# Charge and shape in a nanobody against a bacterial TNase-like protein

A surface that mixes charged, polar and oily groups poses a problem of exchange: a binder that covers it displaces water, and must offer each buried group something suitable in return. Here such a surface, with lysines, a glutamate, asparagines and leucines spread over helix, strand and loop, belonged to a bacterial TNase-like domain-containing protein. The binder was a 116-residue nanobody. All structures and binding effects were computed, and none was measured.

Target sequence: MARKETVKKIVDGDTIETSVRKRPIRIEGIDTPEKGKPGYSEAKQALGKLLKGEKVTVTPVATDQYGRTVAKVKLGNALVNNLMKKHQKK

Starting nanobody: QVQLQESGGGLVQAGGSLRLSCAASGNISSFKTIGWYRQAPGKEREFVAGIVVDFLNYADSVKGRFTISRDNAKNTVYLQMNSLKPEDTAVYYCAARYPRIEPPYWGQGTQVTVSS

A model of the two together, with the target as the first chain:
Amino acid sequence: MARKETVKKIVDGDTIETSVRKRPIRIEGIDTPEKGKPGYSEAKQALGKLLKGEKVTVTPVATDQYGRTVAKVKLGNALVNNLMKKHQKK
Amino acid sequence: QVQLQESGGGLVQAGGSLRLSCAASGNISSFKTIGWYRQAPGKEREFVAGIVVDFLNYADSVKGRFTISRDNAKNTVYLQMNSLKPEDTAVYYCAARYPRIEPPYWGQGTQVTVSS
């Protein structure tokens, strides 16, 4: 049985905090605009609309150079990076 | 409490089409997710297609053949099933979930039988 985690905070368009972990999760496969760049607020709002307060399945795939968990994140049957495709950089 | 009622199932030859309907007793624009699952005899229930807020999501096995849509005024979600195969034979269930609330509400199911 996959354990679900409640999304507590939207850090930016590709990074969340959950109820289970103290460190943010970097969502694999999403590369959204950085703070101060066009599209940043829209991506953050879109991720918030999708995930804030929701229970998600987190499958860790890596640790980045700053010690953050990089993970696949699913909302029900949907992989979150697929839902966020229109907010990718470039 | 939300009631979901599926309709539109039946017997159809391979290559044919059916449109399933899921009528909701509540306002479907308020759901976080609404969509379709199916279960064939002896198999586990599997996801078919769904709407997550405004995003459409499809199982790989049905992409290009099935289309999910909704009509908020009629509180109804549709599954247009084209190019049906015998492997699509199953009971099809509608399921819906409100934001931040689990588990989903389920309909009673409608049988789809695809003959060779």
């Amino acid at each position: 049985m996959a354990r679900k985690e409640t999304v507590k905070k939207i850090v930016d368009g590709d990074t969340i905090e959950t109820s289970v972990r103290k460190r943010p999760i970097r969502i694999e496969g999403i590369d959204t605009p950085e703070k101060g760049k066009p599209g940043y607020s829209e991506a953050k709002q879109a991720l918030g609309k999708l995930l804030k307060g929701e229970k998600v399945t987190v499958t860790p795939v890596a640790t980045d150079q700053y010690g953050r968990t990089v993970a696949k994140v699913k909302l029900g049957n949907a992989l979150v990076n697929n839902l966020m495709k229109k907010h990718q950089k470039k | 409490q939300v009631q979901l009622q599926e309709s539109g199932g039946g017997l159809v030859q391979a290559g044919g089409s059916l449109r399933l309907s899921c009528a909701a007793s509540g306002n479907i624009s308020s759901f976080k997710t609404i969509g379709w699952y199916r279960q064939a005899p002896g198999k586990e229930r599997e996801f078919v297609a769904g709407i997550v807020v405004d995003f459409l999501n499809y199982a790989d096995s049905v992409k290009g053949r099935f289309t999910i849509s909704r009509d908020n005024a009629k509180n109804t979600v549709y599954l247009q099933m084209n190019s049906l195969k015998p492997e699509d034979t199953a009971v099809y269930y509608c399921a819906a979930r409100y934001p931040r609330i689990e588990p989903p509400y389920w309909g009673q199911g409608t049988q789809v039988t695809v003959s060779s």

Residues are numbered sequentially along each chain, without an antibody numbering scheme. In the starting model, the binder's K32 (CDR1) and R97 (CDR3) formed salt bridges with target E54, while its R100 lay against target G53 and E54. In CDR2, the binder's V52 and F55 rested on target L83, and its N57 met target N77 and A78. Framework residues Y37 and F47 of the binder also touched target N77.

Every mutation below was made in the nanobody. Each design was built from, and compared with, the best one so far, called the working design.

## N57Q

The predicted effect of N57Q, in CDR2, was negative. Asparagine had hydrogen-bonded to the backbone of target N77 and packed against target A78, whereas glutamine kept only the packing. The extra methylene probably carried the amide out of register with its partner. The starting sequence remained the working design.

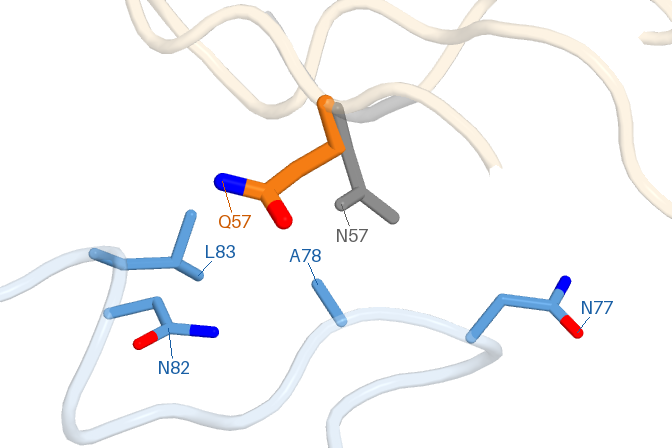
N57Q near target N77 and A78, with the old side chain in gray, the new one in orange and target residues in blue. Dashes in these pictures mark polar contacts in a single prediction; a bond that most other predictions lack is treated as absent in the text.

## E102Y

E102Y, in CDR3, had a positive predicted effect. The glutamate had only grazed target K4. Tyrosine lay against target K55 and hydrogen-bonded to that residue's backbone and to target E54. An aromatic ring suits the aliphatic stem of a lysine, and removing a negative charge near E54 may also have helped. This became the working design.

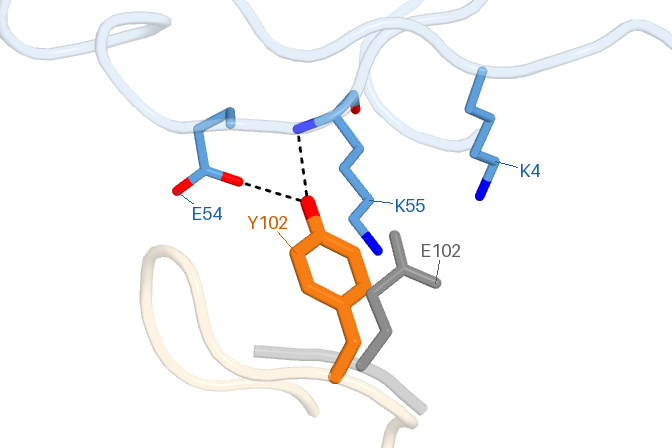
E102Y with target K4, E54 and K55.

## V52Y

For V52Y, in CDR2, the predicted effect was negative. Valine had packed on target L75 and L83, and tyrosine added target A78. Meanwhile the binder's F55 left target N82 and gained target L50. The larger ring may have shifted its neighbor without sufficient return, although the contacts alone did not explain the loss. V52 was retained.

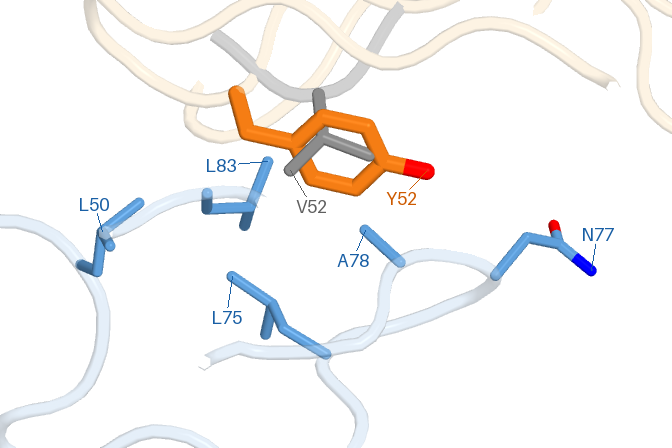
V52Y among target L50, L75, A78 and L83.

## F55L

Exchanging a CDR2 ring for a branched chain, F55L gave a negative predicted effect. Leucine touched target N82 and L83 just as phenylalanine had, and the binder's V52 and R100 even gained contact with target A78 and E54, respectively. Since no partner was lost, one can only infer that a broad ring covered this helical surface better. The mutation was dropped.

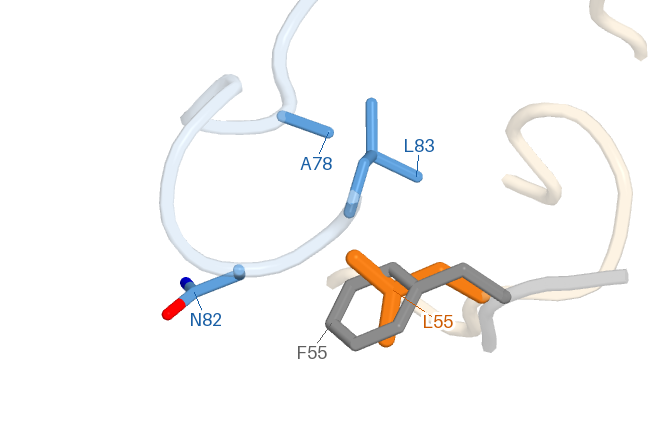
F55L beside target N82 and L83.

## N57Y

N57Y was also negative in its predicted effect. Tyrosine packed against target N77 and A78 but gave up asparagine's hydrogen bond to the N77 backbone. As with glutamine, packing seemed not to compensate for the missing polar contact, and the working design kept N57.

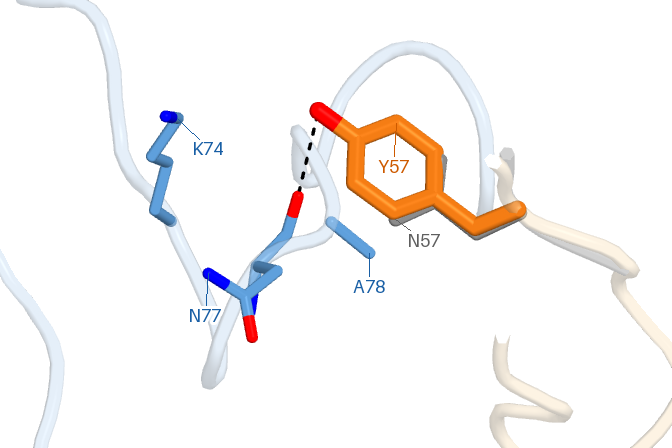
N57Y near target K74, N77 and A78.

## R97T

A strongly negative predicted effect followed R97T, in CDR3. Arginine had formed a salt bridge with target E54; the short, neutral threonine made no lasting contact with the target. The binder's R100 gained packing on E54, but this was evidently a poor substitute for a charge pair. R97 stayed.

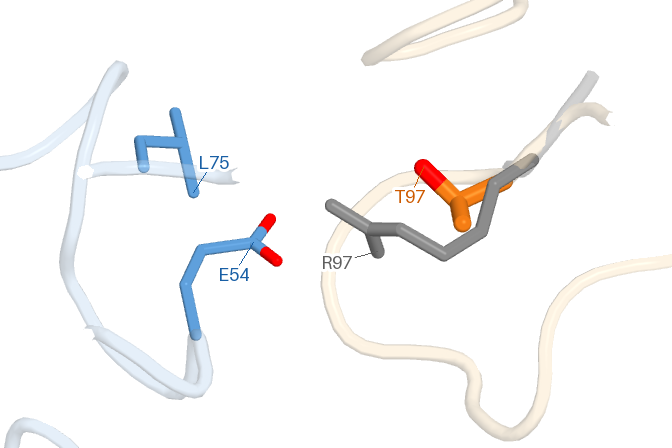
R97T with target E54 and L75.

## V52Y + N57Y

Together, V52Y + N57Y had a strongly negative predicted effect. The binder's Y52 again covered target L75, A78 and L83, and its F55 again traded target N82 for L50. Y57 now lay on target A78, N82 and L83, without the backbone hydrogen bond that asparagine had made. Broader packing apparently did not make up for that loss and the rearrangement of the loop. Neither mutation was kept.

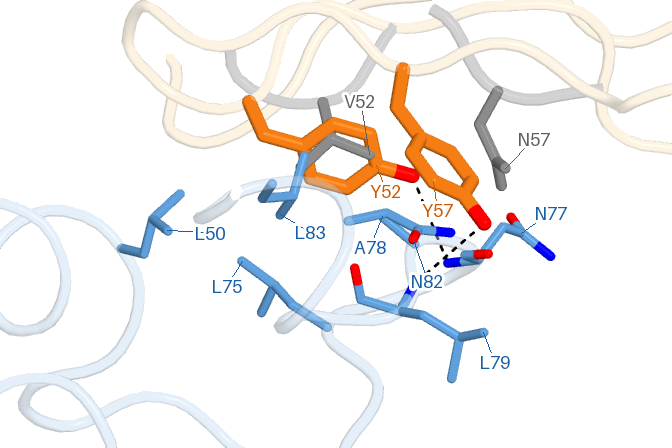
V52Y + N57Y with target L75, N77, A78, N82 and L83.

## F55D + R97G

The predicted effect of F55D + R97G was strongly negative. No reliable bound arrangement emerged, so new contacts could not be assigned. The pair removed both the ring that had rested on target N82 and L83 and the arginine that had paired with target E54. Either loss could have mattered, and the working design was left as it was.

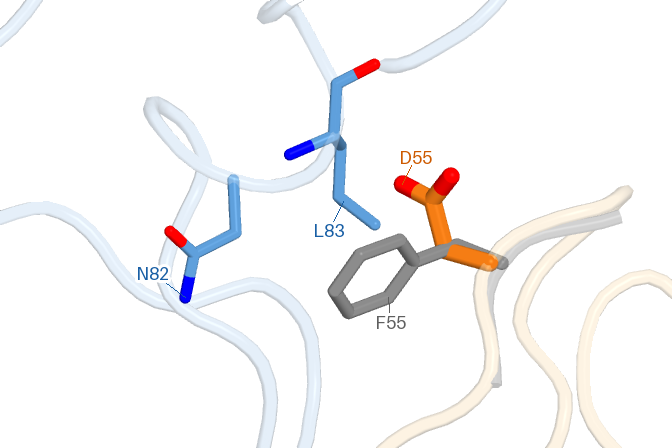
F55D near target N82 and L83, with the variant superimposed on the earlier design's pose.

## K32Q + R100Q

Replacing basic residues in CDR1 and CDR3, K32Q + R100Q proved strongly negative in predicted effect. The binder's Q32 still packed on target E54 and hydrogen-bonded to the backbone of target L50, but lost the salt bridge to E54 and the bond to the target K49 backbone. Its Q100 preserved arginine's contacts with target G53 and E54 and added a bond to the backbone of target K52. Lost positive charge near E54 was a plausible cause, though the mutations' shares could not be separated. Both were discarded.

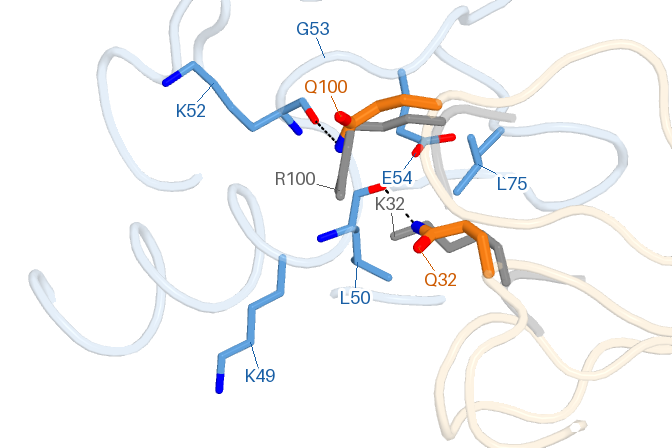
K32Q + R100Q with target K49, L50, K52, G53 and E54.

## R100A

With R100A, the predicted effect was negative. Alanine kept both the packing on target G53 and the hydrogen bond from the binder's main chain to target E54. The contacts therefore offered no explanation, though arginine may have contributed longer-range attraction or a larger packing surface. It was retained.

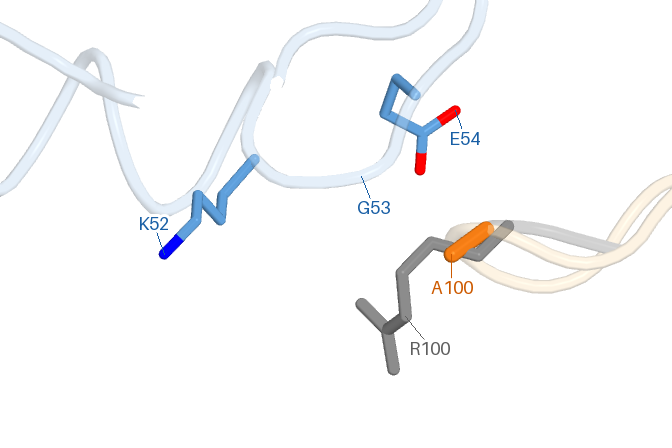
R100A beside target K52, G53 and E54.

## R100S

R100S likewise produced a negative predicted effect. Serine maintained the main-chain bond to target E54 and replaced the packing on target G53 with a hydrogen bond to its backbone. A small polar group apparently could not supply what arginine's length or charge had, so R100 stayed.

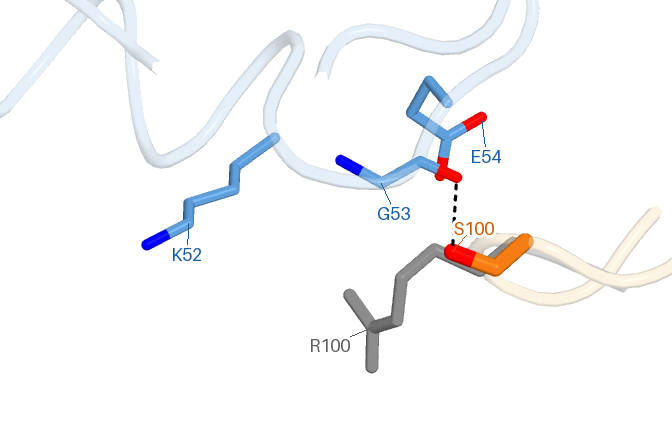
R100S beside target K52, G53 and E54.

## F55N + N57A

For F55N + N57A, the prediction was a strongly negative effect. The binder's N55 held on to target L83 but lost N82, while its A57 lost the bond to the target N77 backbone and scarcely reached A78. A new contact between binder V53 and target L50 did not rescue the design. Shrinking both side chains probably left CDR2 with too little hold, and the pair was rejected.

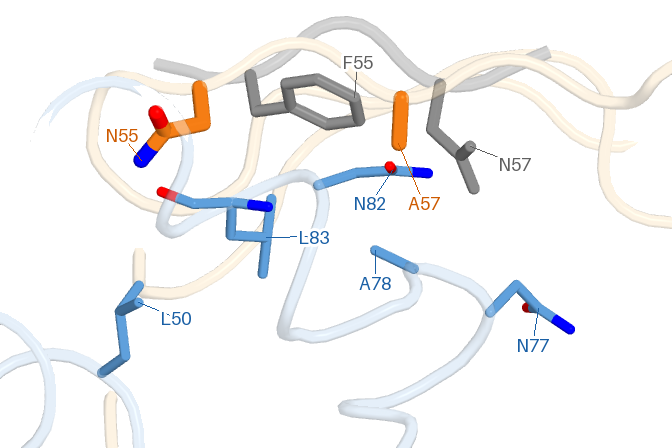
F55N + N57A with target L50, N77, A78, N82 and L83.

## K32H + Y102K

K32H + Y102K carried a strongly negative predicted effect, and the complex could not be modelled with confidence. Both original residues had engaged target E54. Histidine is shorter than lysine and mostly uncharged at neutral pH, while a lysine at binder position 102 might be repelled by target K55. These remained conjectures, and neither mutation was adopted.

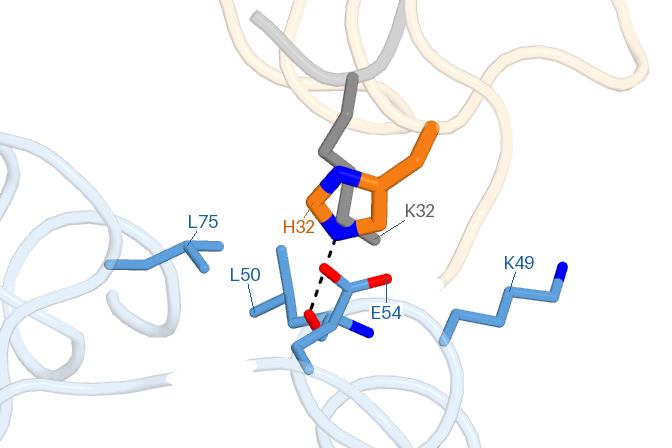
K32H with target K49, L50, E54 and L75.

## P99H

The single CDR3 mutation P99H had a strongly negative predicted effect. Proline had only brushed target E54, yet the histidine variant yielded no dependable pose. Proline restricts the backbone, so it may have shaped the loop that presented the binder's R97, R100 and Y102; histidine might also have been too bulky. P99 was kept.

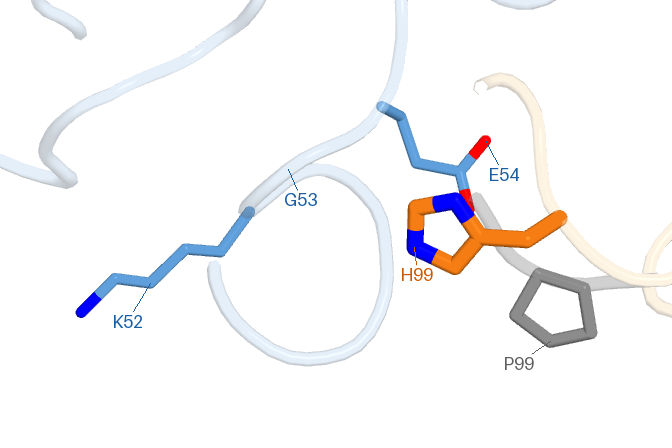
P99H near target K52, G53 and E54, with the variant overlaid on the earlier design's pose.

## V52Y + F55Y

The predicted effect of V52Y + F55Y was positive. The binder's Y52 covered target L75, A78 and L83, as before. Whereas F55 had rested on target N82 and L83, Y55 packed against target L50, L83, K86 and H87 and hydrogen-bonded to H87. Binder V53 also gained target L50.

This design differed from the unfavorable V52Y design only by the hydroxyl at position 55, which suggested that the shifted ring benefited from a polar anchor. F55Y was not tried alone, so the need for Y52 remained unknown. Both mutations entered the working design.

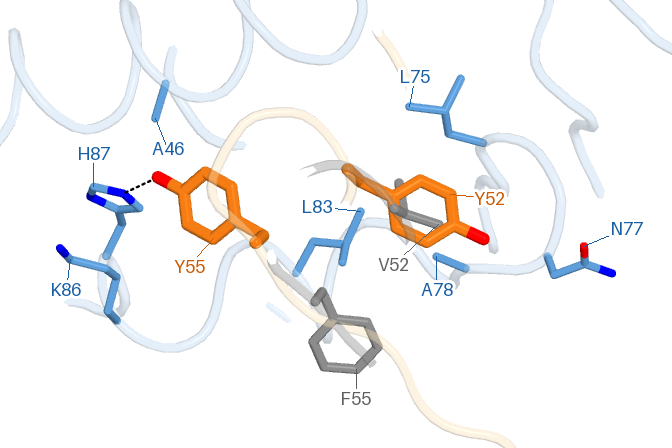
V52Y + F55Y with target L75, A78, L83, K86 and H87.

## N57Y

Made with Y52 and Y55 in place, N57Y had a positive predicted effect. Tyrosine gave up asparagine's bond to the backbone of target N77, but hydrogen-bonded to the backbone of target L79 and packed on target A78, N82 and L83. Neither earlier design with Y57 had made a replacement bond. The remodelled loop presumably let the ring pack while also satisfying its hydroxyl. The mutation was carried forward.

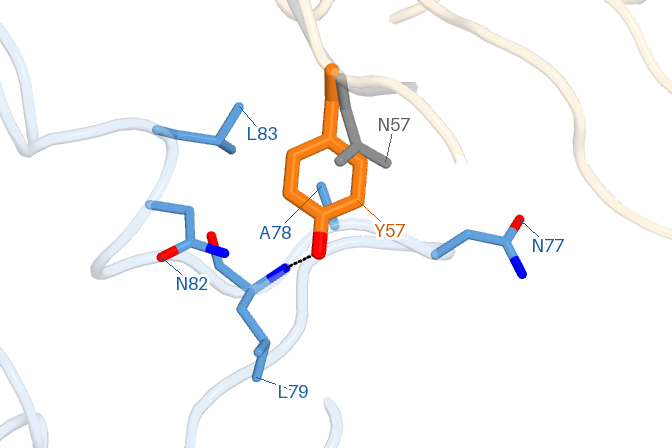
N57Y with target N77, A78, L79, N82 and L83.

## V52Y + F55Y + N57Y + E102Y

The best design overall combined these mutations. Its predicted binding was far better than that of the start, and its interface was modelled with confidence. In this model, the binder's Y52 also hydrogen-bonded to the backbone of target N77.

Final nanobody: QVQLQESGGGLVQAGGSLRLSCAASGNISSFKTIGWYRQAPGKEREFVAGIYVDYLYYADSVKGRFTISRDNAKNTVYLQMNSLKPEDTAVYYCAARYPRIYPPYWGQGTQVTVSS

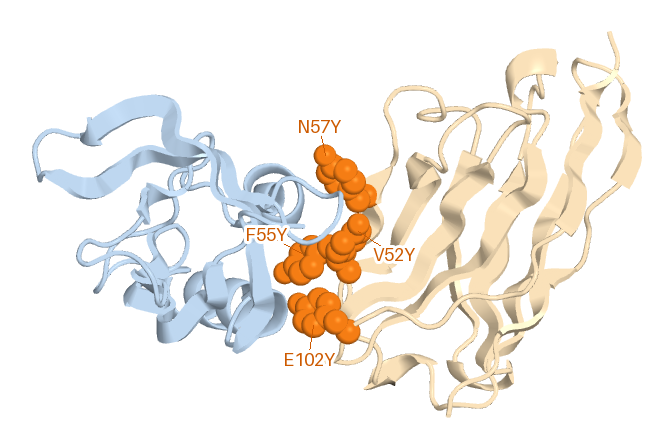
The whole final complex, with the target in pale blue, the binder in pale orange and the side chains that differ from the start as orange spheres.

## What the target asked of a binder

Around target E54, the predictions favored long, positively charged side chains: the binder's K32 and R97 as salt-bridge partners, with R100 nearby. They also favored tyrosine at binder position 102, bridging target E54 and K55, and proline at 99, probably for loop shape.

Across target L50, L75, A78, L83 and H87, the predictions favored tyrosines at binder positions 52, 55 and 57 as a set, with rings packed and hydroxyls placed to reach polar partners. Binder position 57 fared best when it bonded to the target backbone, whether through asparagine or a suitably supported tyrosine. The framework contacts with target N77 were never varied.

The predictions argued against removing positive charge near target E54, shrinking the ring at binder position 55, and introducing tyrosine at 52 or 57 while 55 was still phenylalanine. More contacts did not ensure a predicted gain, and the value of a mutation could reverse when its neighbors changed.